Side-chain preferences of a nanobody modelled against a DUF2087 domain-containing protein

A tryptophan on a β-strand is the only aromatic residue at the site considered here on the target, a DUF2087 domain-containing protein from Eubacteriales. It shares that surface with acidic residues, arginines and isoleucines. All structures and outcomes below are model predictions, untested by experiment.

Target sequence: MEGSPRMINIIKFVNARRQVIFIPSKNRVKLPVLQYLAAKTEPERDYTEREVTALLSGWLSGPDPDVARRLLIDEGLLARTIDGARYWRRPFDENWSIH

Starting nanobody (VHH) sequence: DVQLVESGGGLVQAGGSLGLSCAASGTTFDGATLGWYRQAPGKQREMVATSISVSTTKYADSAKGRFTISRDNAKNTVYLQMNSLKPEDTAVYYCNYMPYITRGSRERYWGQGTQVTVSS

Predicted starting complex, target first:
């Protein structure tokens, strides 16, 4: 199989309202789900921790938005100041689809 | 102020192993891209290994299968384990840190380098 694994269908991890209902543990599917969440942020905007957590809360149904925010930092999809005062979107390639 | 402190360089025989580390102060590795670069005499500095995130790494072809980058964000430390060393691995090795501290910033910070010498 030609290995162009750029588009992973994440339909089973979202509900009808396109909220993420489950963040998988395996990296191959976890990264695309996290990229989907990160893509909900505006690319040229700084967020406070409260603002970014509230945004994530709106796109999650079940998973803890504080945990999701930490995962986005760990996977290099968001960046933050040392004191946590501001968050913003890092550049990344999107590897997700929803069919 | 950001400081990167490298250690672990030295002289090693061909076929041997060496572990490098780079610890940061004045910052956090959270959300950062980390890397190891090297420069041999008369050559341009080249990427050896990059830790893009906690779960995503990239290696130069010359390093694949022999070198392993790892990171411990809690200790603000990045490592390079080098196995099966060859004389052509002889170079000054540099830690590289790209923090994304402010939006739009592409600042890169470098350690002072540590000499690795592989004798035949």

Numbering runs sequentially along each chain rather than by an antibody scheme. Each candidate alters the binding loops (CDR1 to CDR3) of the template, the best design so far, and is compared with it. The first template is the starting nanobody, which has no reliable placement on the target.

1. Changing Asp30 to Gln, Ser55 to Phe and Thr102 to Phe, one in each loop, is predicted to harm binding. The binder loses a charge and gains aromatic bulk, but its placement stays uncertain, and no single change can be blamed.

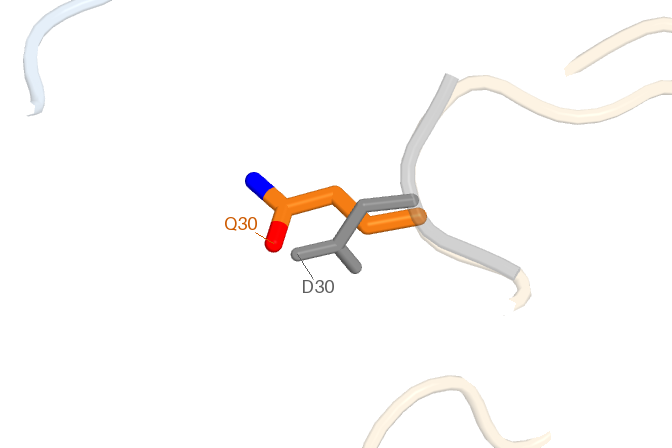
Asp30 to Gln, with the old binder laid onto the new pose, the old side chain gray and the new orange; target residues, elsewhere blue, are too distant to draw. Throughout, dashed lines are the polar contacts of just the one model drawn; the discussion ignores those that don't recur across predictions.

2. With Ala32 to Arg in CDR1, the binder is expected to bind less avidly than the template. A long cationic chain replaces a methyl group, with no dependable contacts to explain the loss.

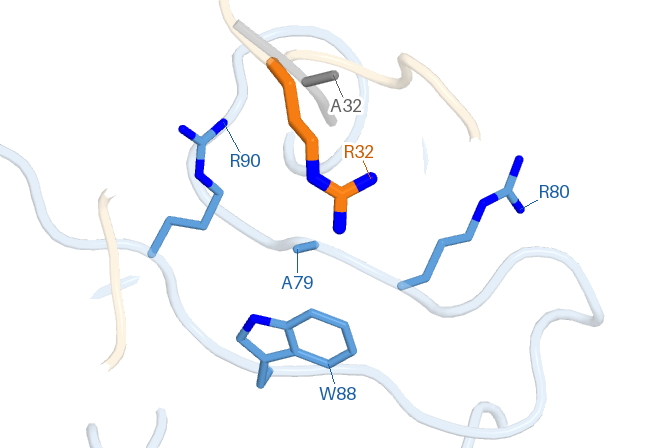
Ala32 to Arg, with target Ala79, Arg80, Trp88 and Arg90.

3. Tyr100 to Met in CDR3 destabilizes the modelled complex. A flexible thioether may be a poor substitute for a flat ring, although the geometry is unresolved.

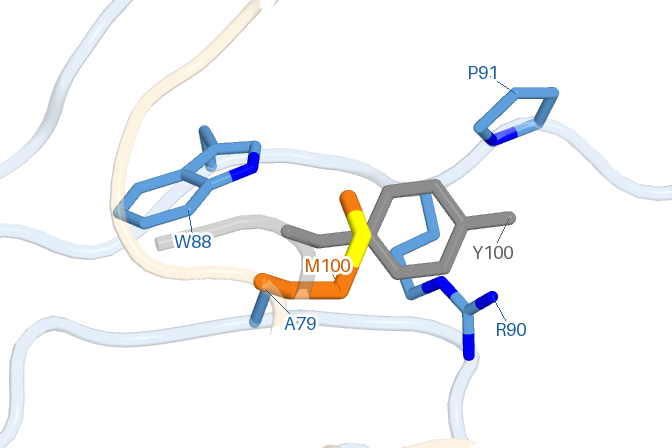
Tyr100 to Met, with target Ala79, Trp88, Arg90 and Pro91.

4. Per the model, Val54 to Ile in CDR2 probably leaves recognition intact. The extra carbon appears tolerated but does not settle the binder's placement, and the template keeps valine.

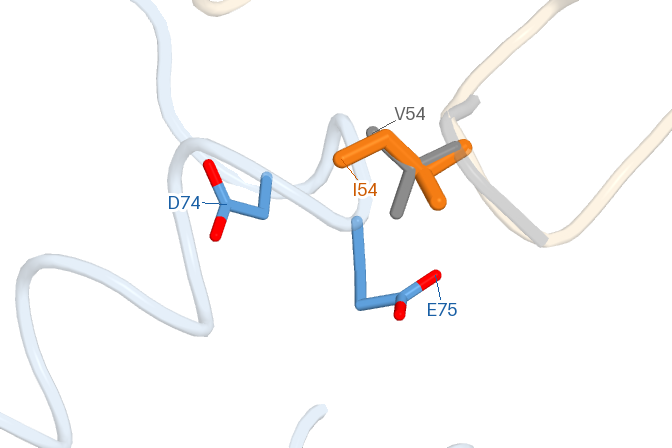
Val54 to Ile, with target Asp74 and Glu75.

5. With Tyr100 to Ser, the binder's hold is predicted to loosen. Contacts remain uncertain, but since neither a small hydroxyl residue nor methionine replaces tyrosine, the ring itself plausibly matters.

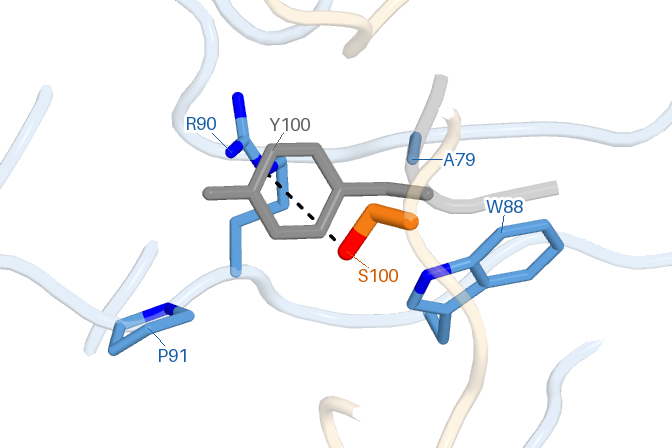
Tyr100 to Ser, with target Ala79, Trp88, Arg90 and Pro91.

6. Thr33 to Gln in CDR1, together with Ile52 to Gln and Ser55 to Asn in CDR2, is harmful to computed binding. All introduce polar amides, whose separate effects and partners are unknown.

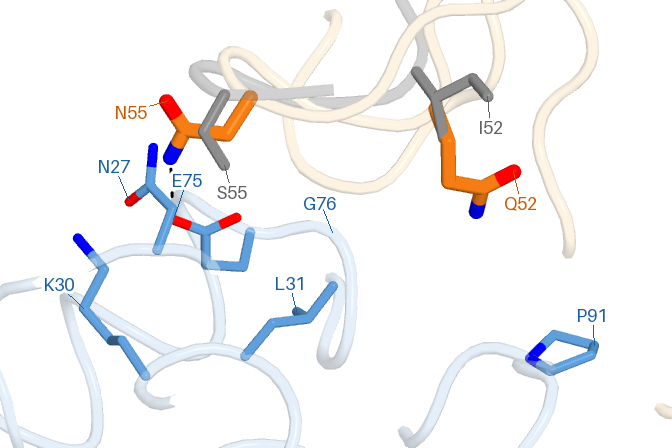
Ser55 to Asn and Ile52 to Gln, with target residues including Lys30, Leu31 and Glu75.

7. The binder carrying Ser53 to Glu in CDR2 should, by prediction, bind less avidly than the template. The side chain becomes longer and negative, but no trustworthy structure shows what it meets.

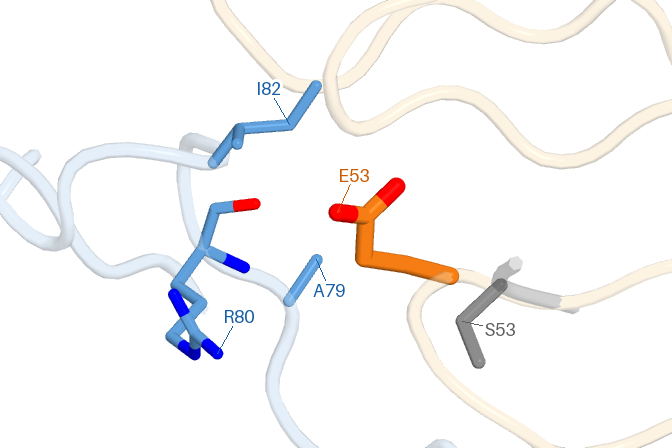
Ser53 to Glu, old binder overlaid on the new pose, with target Ala79, Arg80 and Ile82.

8. The computed outcome of Ala32 to Ile is a less stable complex. Hydrophobic and charged replacements both lose ground, which suggests limited room here, though no firm contacts confirm it.

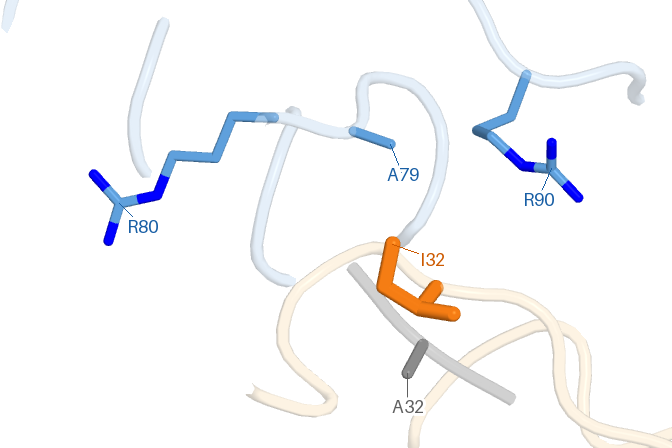
Ala32 to Ile, with target Ala79, Arg80 and Arg90.

9. In the model, Thr33 to Ile probably preserves recognition. The binder is still not reliably placed, but the threonine hydroxyl seems dispensable. The change is not kept.

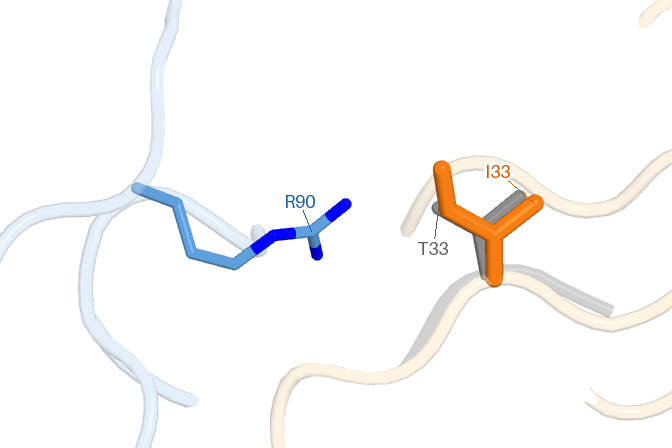
Thr33 to Ile, with target Arg90.

10. Ser53 to Lys is expected to loosen the binder's hold. Placement is again doubtful, but because both charges fare worse than serine, size is a likelier cause than the sign of the charge.

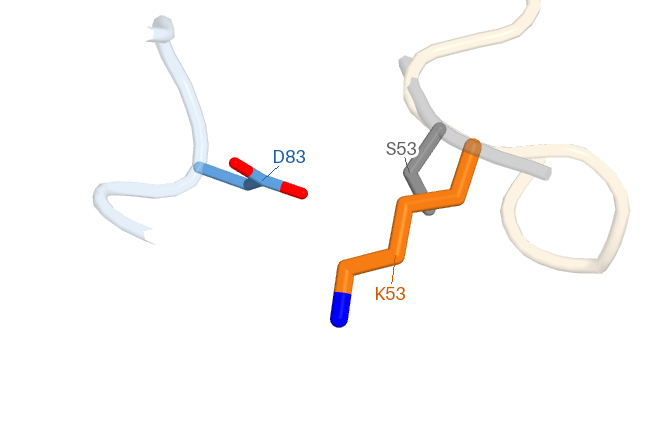
Ser53 to Lys, old binder overlaid on the new pose, with target Asp83.

11. Thr102 to Ser in CDR3 benefits predicted binding. The binder now takes a definite position, with Ser102 grazing target Trp88. So slight a contact hardly explains the gain; removing threonine's branching methyl may instead let the loop settle. This candidate becomes the template.

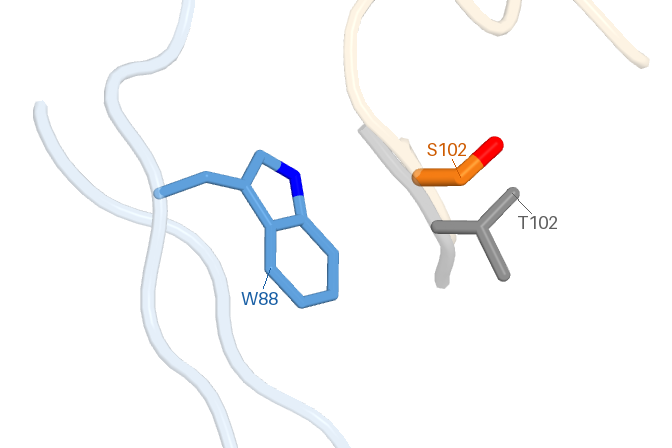
Thr102 to Ser, with target Trp88.

12. With Thr56 to Glu in CDR2, the binder is expected to bind far more avidly than the template. Threonine only brushes target Leu31 and glutamate finds no lasting partner, so the effect seems indirect. Binder Pro99 now rests against target Ile82, and binder Asn73 hydrogen-bonds to target Asp74. Meanwhile CDR1 gives up Thr28's packing on target Ile82, Gly31's backbone hydrogen bond to target Arg90 and Asp30's salt bridge with target Arg80, leaving Asp30 near the like charge of Asp74. This mixed exchange does not readily explain so large a gain. Glu56 is carried forward.

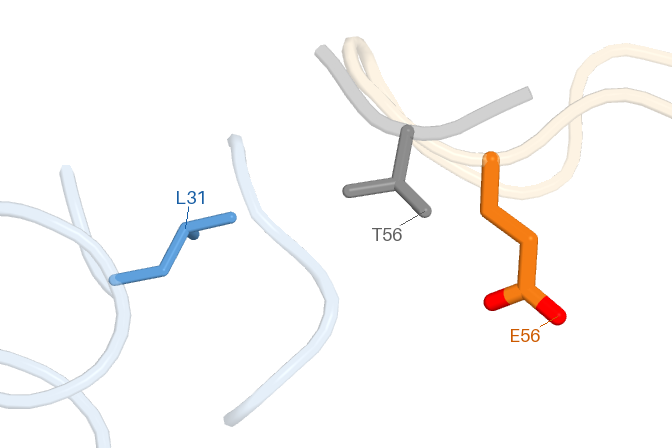
Thr56 to Glu, with target Leu31.

13. Gly31 to Ile in CDR1 greatly destabilizes the modelled complex. Glycine lightly touches target Ile73, whereas with isoleucine the binder loses its defined position. The loop may need glycine's backbone freedom, or lack space for a branched side chain.

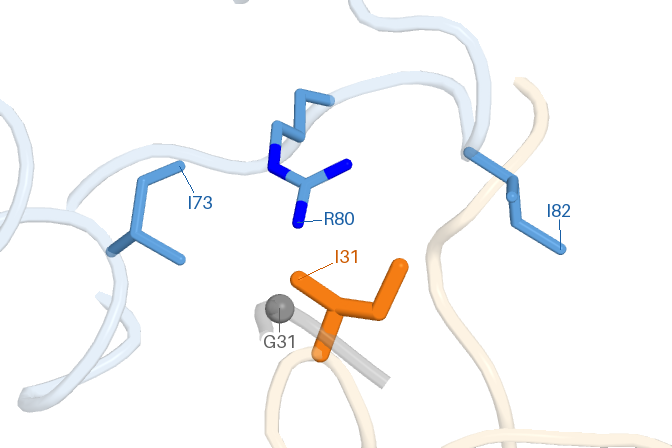
Gly31 to Ile, with target Ile73, Arg80 and Ile82.

14. Per the model, Ser102 to Arg probably impairs recognition severely. Where serine skims target Thr81 and Trp88, arginine forms salt bridges with target Glu44 and Asp46, hydrogen-bonds to the Glu44 backbone and lies against Glu44 and Trp88. However, the binder shifts. Its Thr28 gains packing on target Ile82, and its Asp30 on target Ile73 and Arg80, but Pro99 leaves Ile82, and Tyr100 loses both its packing on target Ala79 and its backbone hydrogen bond with Ile82. Attractive local charge pairs apparently cannot repay the displacement of CDR3.

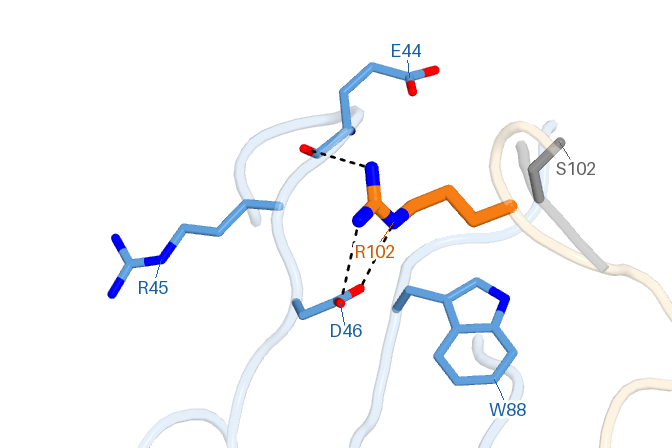
Ser102 to Arg, old binder overlaid on the new pose, with target Glu44, Arg45, Asp46 and Trp88.

15. When Asp30 to Ser in CDR1 accompanies Ile101 to Val and Arg108 to Glu in CDR3, the predicted hold loosens sharply. In the template, Asp30 sits near target Asp74, Ile101 just reaches target Thr81 and Ile82, and Arg108 has no regular partner. Afterwards the binder cannot be placed reliably, a loss these sparse contacts do not explain.

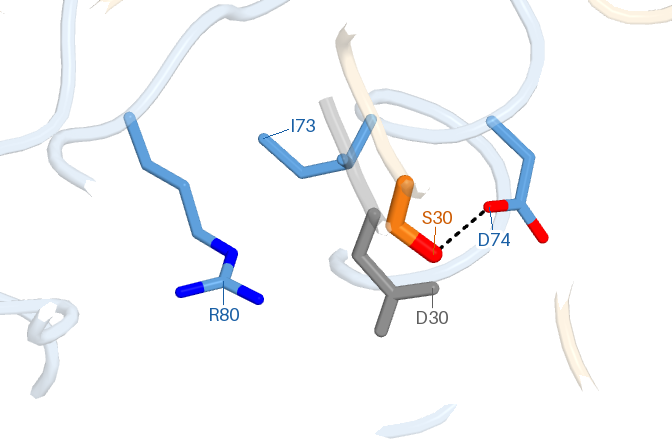
Asp30 to Ser, with target Ile73, Asp74 and Arg80.

16. Asp30 to Ser, combined with Pro99 to Val and Gly104 to Arg in CDR3, is beneficial to computed binding. Ser30 hydrogen-bonds to target Asp74, where aspartate faced a like charge, and adds a backbone hydrogen bond to target Arg80. Val99 packs against target Ile82 as proline did, position 104 still lacks a steady partner, and binder Glu56 gains a salt bridge with target Arg90. Relief of repulsion is plausible, but Ser30 also occurs in candidate 15, so the accompanying changes matter and it cannot take sole credit. All three enter the template.

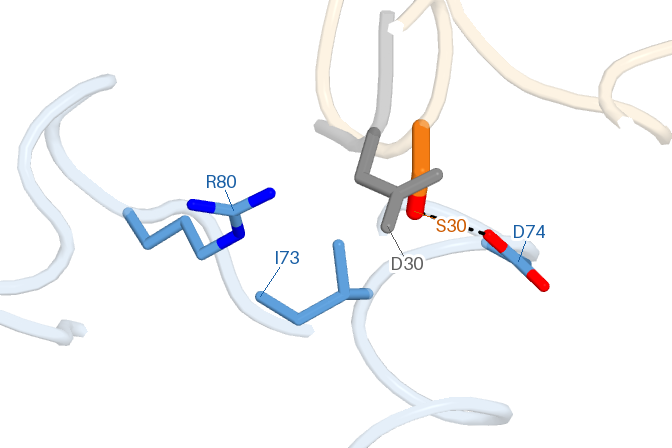
Asp30 to Ser, with target Ile73, Asp74 and Arg80.

17. With Thr28 to Val in CDR1, the binder is expected to bind about as avidly as the template. These similarly shaped residues both make marginal contact with target Arg80 and Ile82, suggesting that polarity matters little here. Threonine stays.

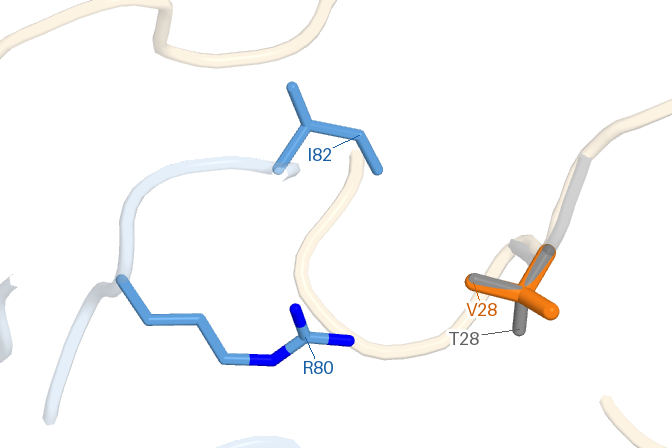
Thr28 to Val, with target Arg80 and Ile82.

18. Ser55 to Val in CDR2, with Ser102 to Thr and Arg103 to Ser in CDR3, strongly destabilizes the predicted complex. Valine lacks the hydroxyl that bonded to target Glu75, while Thr102, like serine, only grazes target Thr81 and Trp88. Ser103 still packs against Trp88 and hydrogen-bonds to target Asp46, but forfeits arginine's salt bridge there, its packing on target Glu44 and its bond to the target Arg45 backbone. These losses probably contribute, as may reversing the change of candidate 11, but their shares are unknown.

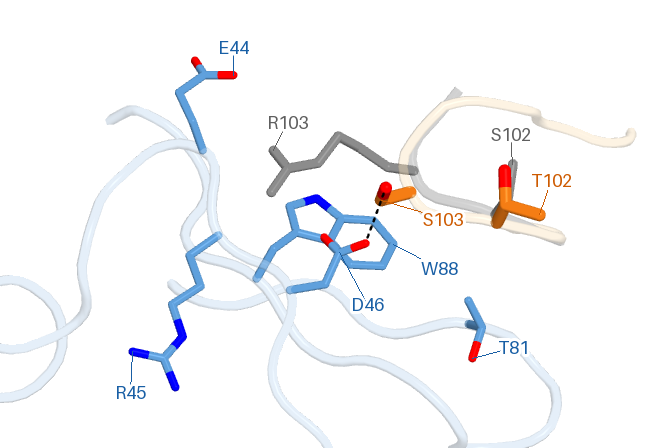
Arg103 to Ser and Ser102 to Thr, with target Glu44, Arg45, Asp46, Thr81 and Trp88.

The best design is candidate 16, which carries Asp30 to Ser, Thr56 to Glu, Pro99 to Val, Thr102 to Ser and Gly104 to Arg. It is predicted to bind far better than the start, with moderate confidence in its interface.

Final sequence: DVQLVESGGGLVQAGGSLGLSCAASGTTFSGATLGWYRQAPGKQREMVATSISVSETKYADSAKGRFTISRDNAKNTVYLQMNSLKPEDTAVYYCNYMVYISRRSRERYWGQGTQVTVSS

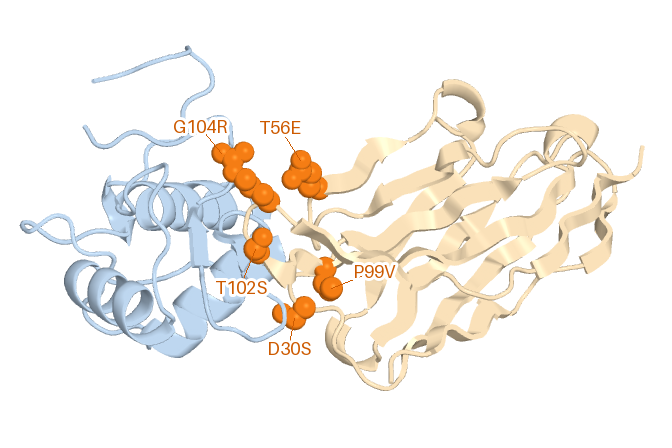
The final complex, with the target pale blue, the binder pale orange and side chains that differ from the start as orange spheres.

The predictions favor a CDR3 with a nonpolar residue at 99 against target Ile82, and a tyrosine at 100 that packs on target Ala79 and Trp88 while pairing backbones with Ile82. Arginine suits 103, where it can lie against Trp88 and reach acidic target Asp46. In CDR2, Ser53 and Ser55 hydrogen-bond to the backbone and side chain of target Glu75, Val54 pairs backbones with target Asp74, and glutamate at 56 complements target Arg90. In CDR1, a neutral hydrogen-bond donor at 30 appears to suit Asp74.

Among the retained changes, only Ser102 and Glu56 show a predicted benefit individually. The predictions disfavor bulk at binder positions 31, 32 and 102, long charged residues at 53, loss of the ring at 100, and new salt bridges that come at the cost of CDR3's backbone pairing with the target.